# Shaping an antibody Fv against an ACT domain

An arginine near the target's amino terminus lay where the antibody's two chains met, touched by loops from both. The target was an ACT domain-containing protein from Intrasporangiaceae, possibly just one domain of it. Nothing was measured: all structures and outcomes here were computed predictions.

Target sequence: MATRAFVVPGAAEGATVLEVRSRDRVGLLYDLGRCLAAAGLSVRSAHIATYAGQTLDTFYLTEPRGGQLSPGRVAATVAAVIDCCDG

Starting Fv: VH: EVQLVESGGGLVQPGGSLRLSCAASGFDFGLYYMHWVRQAPGKGLEWVAYINPNSGVTSYADSVKGRFTISADTSKNTAYLQMNSLRAEDTAVYYCARSPLFPTETVKDYDGDDLDYWGQGTLVTVSS VL: DIQMTQSPSSLSASVGDRVTITCRASQSIDNYLAWYQQKPGKAPKLLIYSASSLQSGVPSRFSGSRSGTDFTLTISSLQPEDFATYYCQQVYSFPWTFGQGTKVEIK

Folding the sequences together gives this model.
């Protein structure tokens, strides 16, 4: 199972919704939180679903001042999240 | 064994409303995204909306945003499409379809993003 | 939004012919592409997922391939039951989008 991360456009006001599907492992959520923080993003909330050693995590992300991520930040965040999960 | 059955289509005047239902059976409803896809007569396919039944996250095509609402009732294994402020260009057969939240065990190297089962559709006609 | 340009819009072929349908994405979509078959009056049916993987129960005469942003569905030996319209769909990012369709007619 390859890690996938994708934006759900318009799913929240004032936040960018990112869904991350990955193989579950010890420390995955902690690593994701560190990865997002290192990218300079705030996590407003998260929703976690797991099934058969797999996880689908929904993150509500904002810029530090609040609001949606810019398109360039979105692309960078998606790449960083995938590296973090696979890493 | 997998079944998706749409209902609620019909004839409606412009500006009217309809609520479509998609009754699901033969699979674990909580393991799938639910989608609506429409096809105007003689035309191609257009993705309309989806819902993640676990998180409640939804997304819509621009053509329906603000007018249509997708929802799901996991206790009834049913997805819904509330269609308001209907226009002539909304005339179509409306399909519900599913996509896996997680890759199936039969597709080990696959990311699980496809519409692997479709209902037979329900016709919505918006006409004066 | 990612546009999917499908060609040809229609074709006629004989039973036994090799048929090729192409789909081009307006940007990179990795392998996140599916192919569907739709017969008149019926719902679409998944044929190919992840650009090249054959869905269970689909005959092996169907195959898919990718070169960059160009995707190809091939029917190696066309059968009478393959008379249908075929659609590609990108599943890389929302909104998910379909190609315009290719109608395959048997001569």
């Amino acid at each position: 199972m390859a890690t996938r991360a994708f934006v759900v456009p318009g799913a929240a006001e004032g936040a960018t919704v990112l869904e991350v599907r990955s193989r579950d492992r010890v420390g995955l959520l902690y690593d994701l939180g560190r990865c997002l923080a290192a990218a300079g993003l705030s996590v407003r909330s998260a929703h976690i679903a797991t099934y058969a050693g797999q996880t689908l995590d929904t993150f509500y992300l904002t810029e530090p001042r609040g609001g949606q991520l810019s398109p360039g930040r979105v692309a960078a965040t998606v790449a960083a999240v995938i590296d973090c999960c696979d890493g | 064994e997998v079944q998706l059955v749409e209902s609620g289509g019909g004839l409606v005047q412009p500006g009217g409303s309809l609520r479509l239902s998609c009754a699901a059976s033969g699979f674990d409803f909580g393991l799938y995204y639910m989608h609506w896809v429409r096809q105007a007569p003689g035309k191609g396919l257009e993705w309309v909306a989806y819902i993640n039944p676990n998180s409640g996250v939804t997304s819509y095509a621009d053509s329906v945003k603000g007018r249509f609402t997708i929802s799901a009732d996991t206790s009834k294994n049913t997805a819904y499409l509330q269609m308001n402020s209907l226009r002539a260009e909304d005339t179509a057969v409306y399909y519900c379809a599913r996509s896996p939240l997680f890759p199936t065990e039969t597709v080990k190297d696959y990311d699980g993003d496809d519409l692997d089962y479709w209902g037979q559709g329900t016709l919505v006609t918006v006409s004066s | 939004d990612i546009q999917m340009t499908q060609s040809p819009s229609s074709l006629s072929a004989s039973v036994g012919d090799r048929v090729t349908i192409t789909c081009r994405a307006s940007q990179s979509i990795d392998n996140y592409l599916a192919w569907y078959q739709q017969k008149p009056g019926k719902a679409p049916k998944l044929l190919i997922y992840s650009a090249s993987s054959l869905q269970s129960g689909v005959p092996s005469r169907f195959s898919g391939s990718r070169s960059g942003t160009d995707f190809t569905l091939t029917i190696s030996s066309l059968q009478p039951e393959d008379f249908a319209t075929y659609y590609c769909q990108q599943v890389y990012s929302f909104p998910w989008t379909f190609g315009q369709g290719t109608k395959v007619e048997i001569k």

H: and L: mark the binder's heavy and light chains, and unprefixed residues belong to the target. Numbering runs sequentially along each chain rather than following an antibody scheme. Each design was built on, and compared with, the incumbent, the best design so far.

## CDR-H1 and its surroundings

In design 1, H:Y33->R rendered the binder stickier in the prediction, and became the incumbent. The tyrosine's hydrogen bond to E19 disappeared, as did that of H:N52, and the arginine lay near the like-charged R21. These contacts did not explain the gain, although a positive charge could plausibly complement E19.

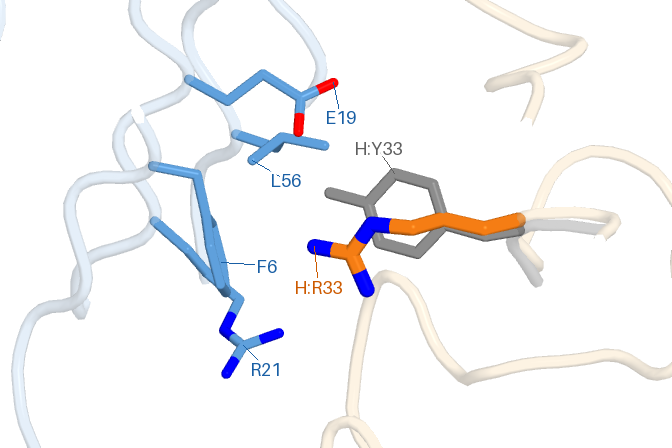
H:Y33->R near F6, E19, R21 and L56, with the old side chain gray, the new one orange and target residues blue. The close-ups each come from a single predicted structure, whose polar contacts are dashed; the text goes by what most predictions agree on, which may be fewer bonds.

With H:L31->G, H:R33->F and H:F102->Y, design 2 was predicted to form a far less stable complex. Glycine gave up the leucine's contact with Y51, while H:F33 rested on L56. H:Y102 kept Y51 and Q54 but lost A49, T55 and L56. Reduced packing may have outweighed new hydrogen bonds from H:D28 to Y51 and H:N52 to E19, but no single change could be blamed.

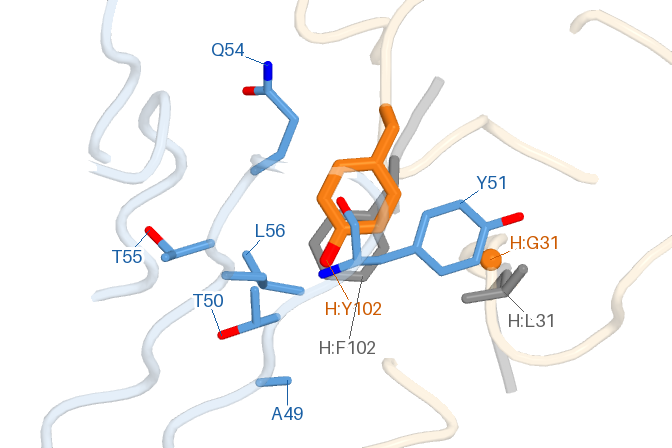
H:F102->Y and H:L31->G beside A49, Y51, Q54 and L56.

## CDR-H2 and the long CDR-H3 loop

Design 3, H:N54->D with H:L115->F, strengthened predicted binding, and both changes were kept. The aspartate hydrogen-bonded to H47, as the asparagine had, and neither residue at H:115 made steady target contact. A carboxylate may be the better partner for a histidine, though the two changes were not separated.

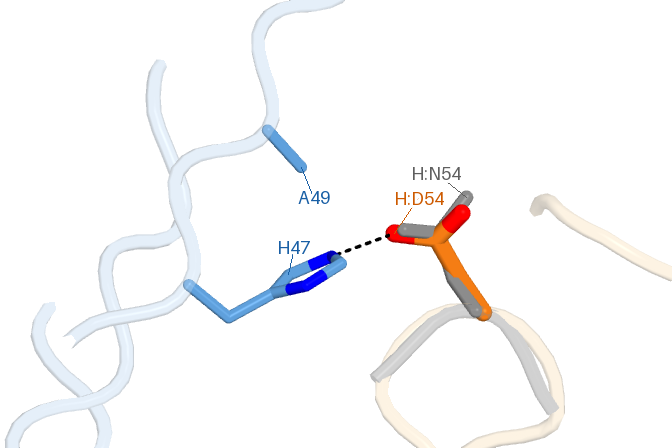
H:N54->D beside H47 and A49.

In design 4, H:L101->M, H:Y110->D and H:G112->L made the modelled binder stickier, giving a new incumbent. Methionine preserved the backbone hydrogen bond to R21 and the packing against L56, while H:110 remained out of steady contact. H:L112 reached M1 and R21, which glycine had not. Covering a methionine and an arginine's hydrocarbon stem offered a plausible source of the gain.

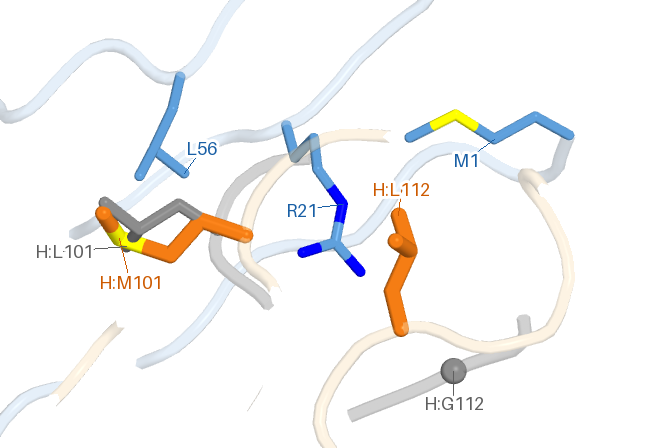
H:L101->M and H:G112->L with M1, R21 and L56.

Once the binder acquired H:D54->N, H:M101->L and H:L112->G in design 5, the computed complex was less stable. These reversions left H:101's contacts intact, but removed H:112's packing on M1 and R21 and left H:N54 only grazing H47 and A49. Either loss could have contributed.

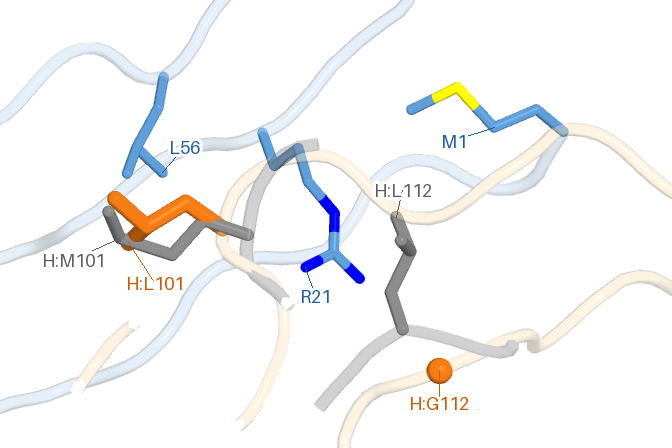
H:M101->L and H:L112->G with M1, R21 and L56.

Design 6 paired H:D54->N with H:F102->W and weakened predicted binding. The asparagine again lacked the hydrogen bond to H47. Tryptophan covered A49, Y51, Q54 and L56 but missed T55, so the larger ring apparently offered nothing in compensation.

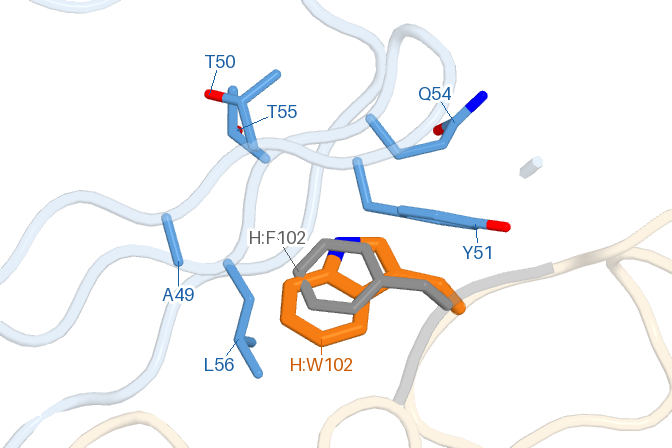
H:F102->W against A49, Y51, Q54, T55 and L56.

## Around R4 and R21

In design 7, H:T58->I and H:D113->I left the binder less sticky in the model. H:58 merely brushed V8 and A11 in either form. H:D113, however, had formed salt bridges with both R4 and R21, which isoleucine exchanged for contact with F6. H:L112 also slipped off M1. Hydrophobic packing seemed a poor substitute for a negative charge between arginines.

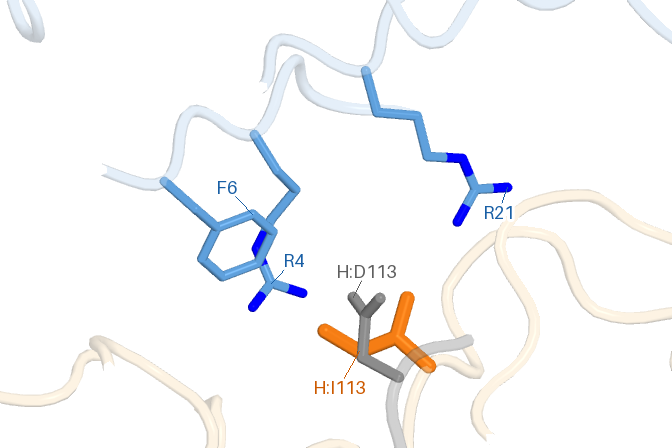
H:D113->I among R4, F6 and R21.

Given H:D54->G and H:D113->Y, design 8 was expected to form a far less stable complex. Glycine still bonded to H47 through its backbone, and tyrosine touched F6 and hydrogen-bonded to E19. Yet the salt bridges vanished, along with H:M101's backbone bond to R21 and H:L112's contact with M1. The aspartate at H:113 may therefore have helped position its loop as well as balance charge.

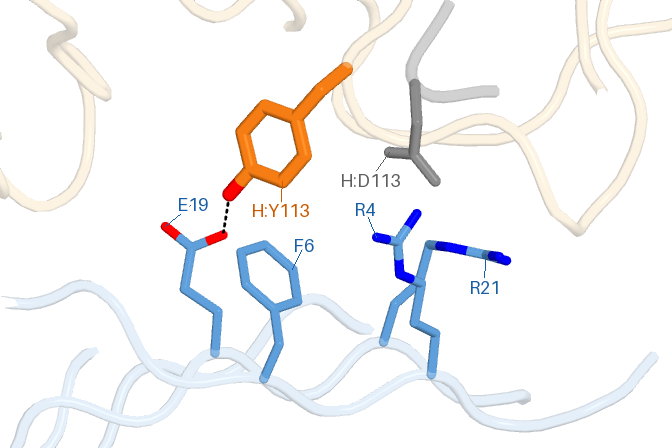
H:D113->Y among R4, F6, E19 and R21.

## The stretch from F6 to P9

Design 9, combining H:Y50->N, H:S59->A and L:F94->Y, strengthened predicted binding and took over as incumbent. H:Y50 had lain against V8 and hydrogen-bonded to E19, whereas asparagine made no steady contact. H:A59 gave up the serine's bond to the P9 backbone and only skimmed V8. L:Y94 covered F6, V8 and P9, just as phenylalanine had. The contacts alone did not account for the improvement.

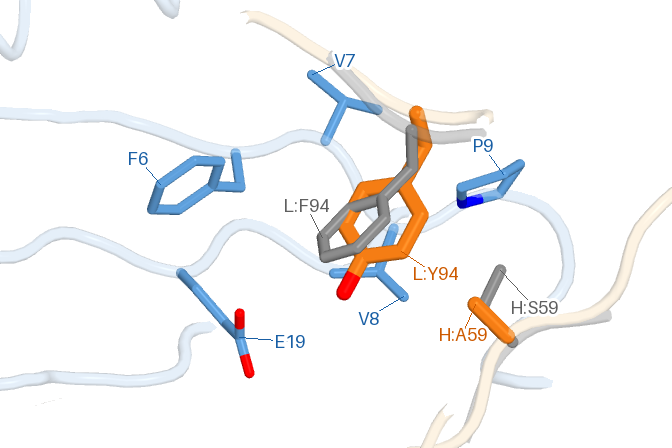
L:F94->Y and H:S59->A near F6, V8, P9 and E19.

In design 10, H:A59->F, H:L112->Y and L:V91->D rendered the binder less sticky in the prediction. H:F59 settled against F6, V8 and P9, and L:D91 retained the backbone bond to R4, but H:Y112 lost M1 and hardly reached R21. The binder also shifted on the target, losing contacts from H:V57 to V17, H:M101 to R21 and H:F102 to T55. The added bulk may have disturbed the overall fit.

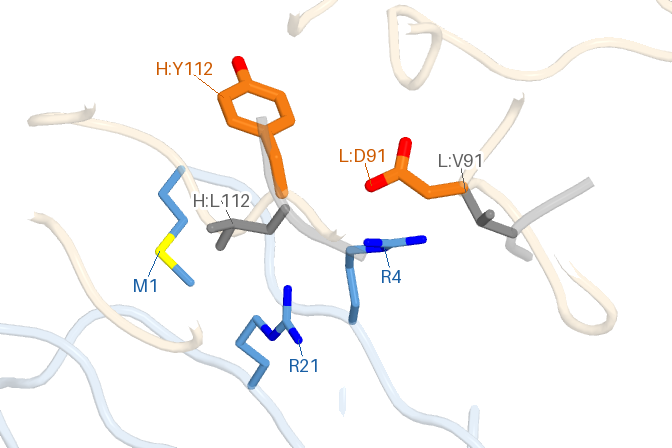
H:L112->Y and L:V91->D with M1, R4 and R21.

With L:Y94->F alone, design 11 gave a less stable computed complex. Both rings lay against F6, V8 and P9, so the contacts did not reveal why. This single reversion nevertheless showed that the model preferred the tyrosine's hydroxyl, suggesting that it had contributed to design 9's gain.

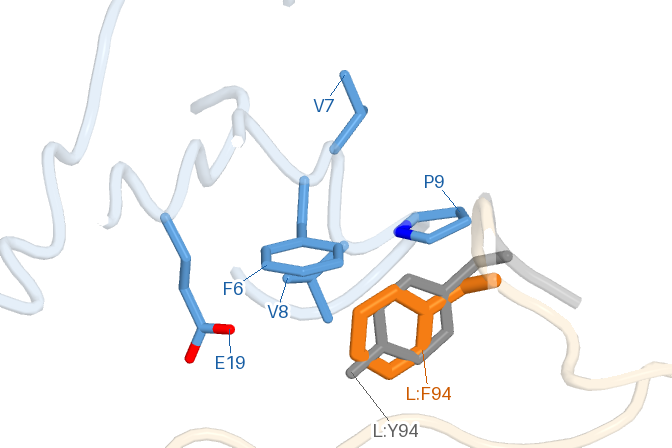
L:Y94->F beside F6, V8, P9 and E19.

Design 12, L:Y32->E plus L:Y94->M, weakened predicted binding. Glutamate maintained the tyrosine's packing on R4 and added a salt bridge, while methionine kept V8 and P9 but lost F6. The new charge pair apparently could not make up for removing the aromatic rings.

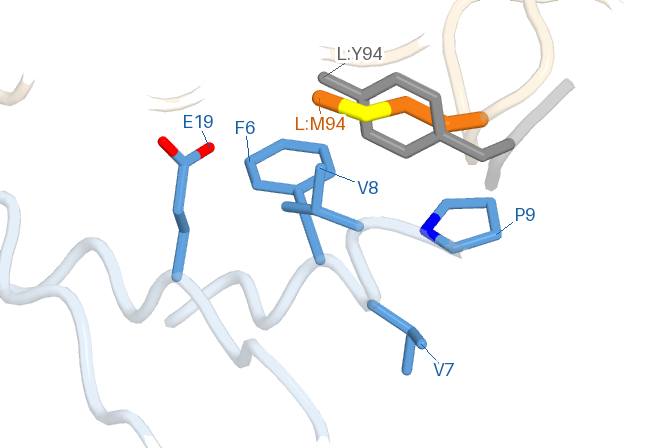
L:Y94->M beside F6, V8, P9 and E19.

## CDR-H3 and the light-chain loops

In design 13, H:D54->N and H:F102->G made the modelled binder less sticky. This time the asparagine held its hydrogen bond to H47. Glycine, having no side chain, abandoned A49, Y51, T55 and L56 and scarcely touched Q54, making the uncovered patch the likelier cause.

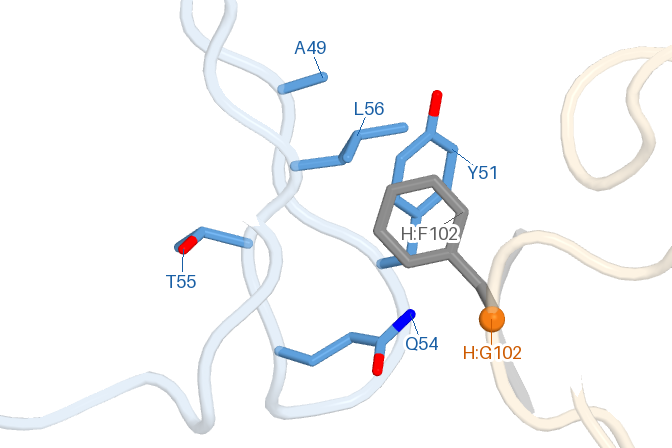
H:F102->G near A49, Y51, Q54, T55 and L56.

After L:Y92->T in design 14, the complex was predicted to be about as stable as before, and the incumbent stayed. Both residues hydrogen-bonded to R4 through the backbone, which probably explained why the side chain mattered little.

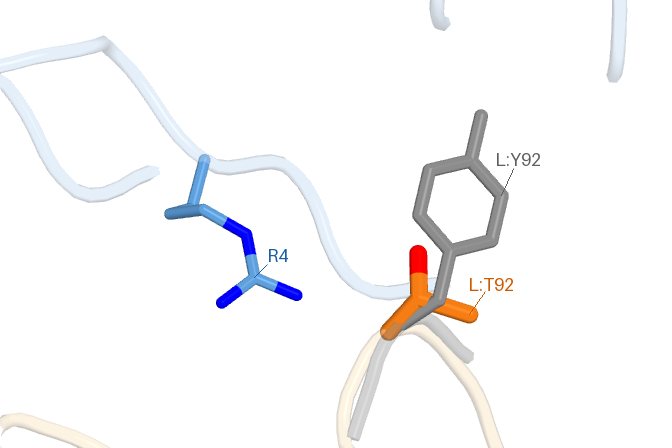
L:Y92->T beside R4.

Design 15, with H:S55->G, H:F102->H and L:Y32->T, weakened predicted binding. Glycine loosened the serine's contact with H47, and threonine only grazed R4, where tyrosine had packed. The smaller, more polar histidine ring retained just Y51 and L56. Every change reduced packing, so the cost may have been shared.

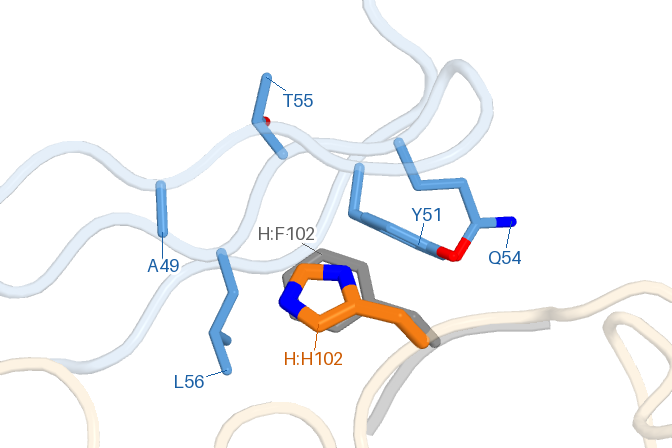
H:F102->H near A49, Y51, Q54, T55 and L56.

In design 16, H:P100->A left the binder about as sticky in the model, and was not adopted. Proline and alanine each made only glancing contact with R21, and the loop seemed not to need proline's rigidity here.

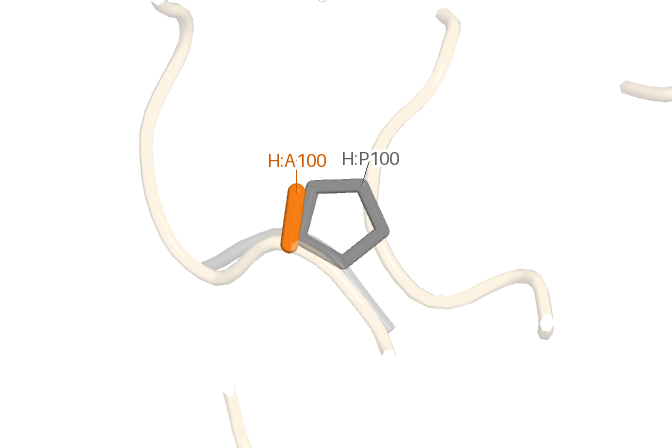
H:P100->A, with no target residue close enough to be drawn.

With H:F102->Y, L:V91->L and L:Y92->D, design 17 was expected to be about as stable in complex as the incumbent, which remained. Both light-chain positions kept their backbone bonds to R4. H:Y102 covered Y51, Q54 and L56 but lost A49 and T55, while H:D109 gained a salt bridge with R23 that may have offset this. Tyrosine was thus tolerated in this setting, a caution against blaming it alone for design 2.

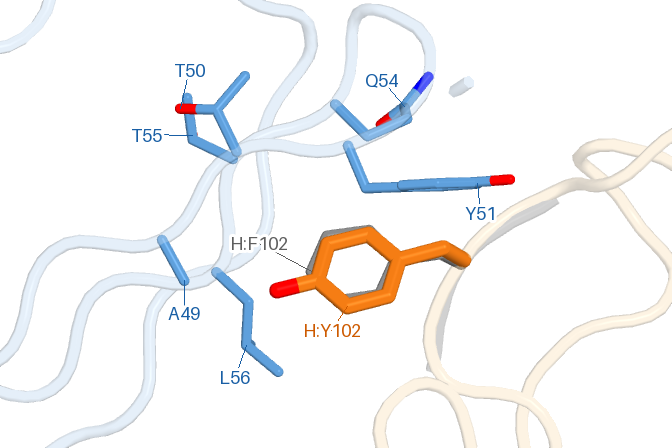
H:F102->Y near A49, Y51, Q54, T55 and L56.

## The interface as a whole

Design 9 was the best overall, with a confidently modelled interface and far better predicted binding than the start. It carried H:Y33->R, H:Y50->N, H:N54->D, H:S59->A, H:L101->M, H:Y110->D, H:G112->L, H:L115->F and L:F94->Y. In its model, H:R33 formed a salt bridge with E19 while remaining close to R21.

Final Fv: VH: EVQLVESGGGLVQPGGSLRLSCAASGFDFGLYRMHWVRQAPGKGLEWVANINPDSGVTAYADSVKGRFTISADTSKNTAYLQMNSLRAEDTAVYYCARSPMFPTETVKDDDLDDFDYWGQGTLVTVSS VL: DIQMTQSPSSLSASVGDRVTITCRASQSIDNYLAWYQQKPGKAPKLLIYSASSLQSGVPSRFSGSRSGTDFTLTISSLQPEDFATYYCQQVYSYPWTFGQGTKVEIK

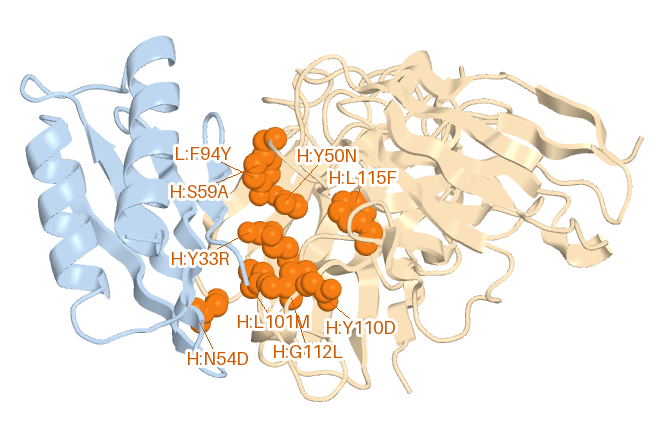
The final complex, with the target pale blue, the binder pale orange and the changed side chains as orange spheres.

The predictions favored charge complementarity flanked by close packing: aspartate at H:113 between R4 and R21, and arginine at H:33 near E19. Tyrosine suited L:94 over F6, V8 and P9, and phenylalanine at H:102 covered the patch from A49 to L56, with tyrosine tolerated in one setting. Leucine at H:112 against M1 and R21, aspartate at H:54 facing H47, and tyrosine at L:32 against R4 were also favored, though only on evidence from combined changes.

The backbone contacts at L:91 and L:92 left room for varied side chains, and H:100 accepted alanine. The predictions argued against removing the charge at H:113, shrinking H:102 or H:112, replacing L:Y94 even with phenylalanine, or adding large rings at H:59 and H:112 together.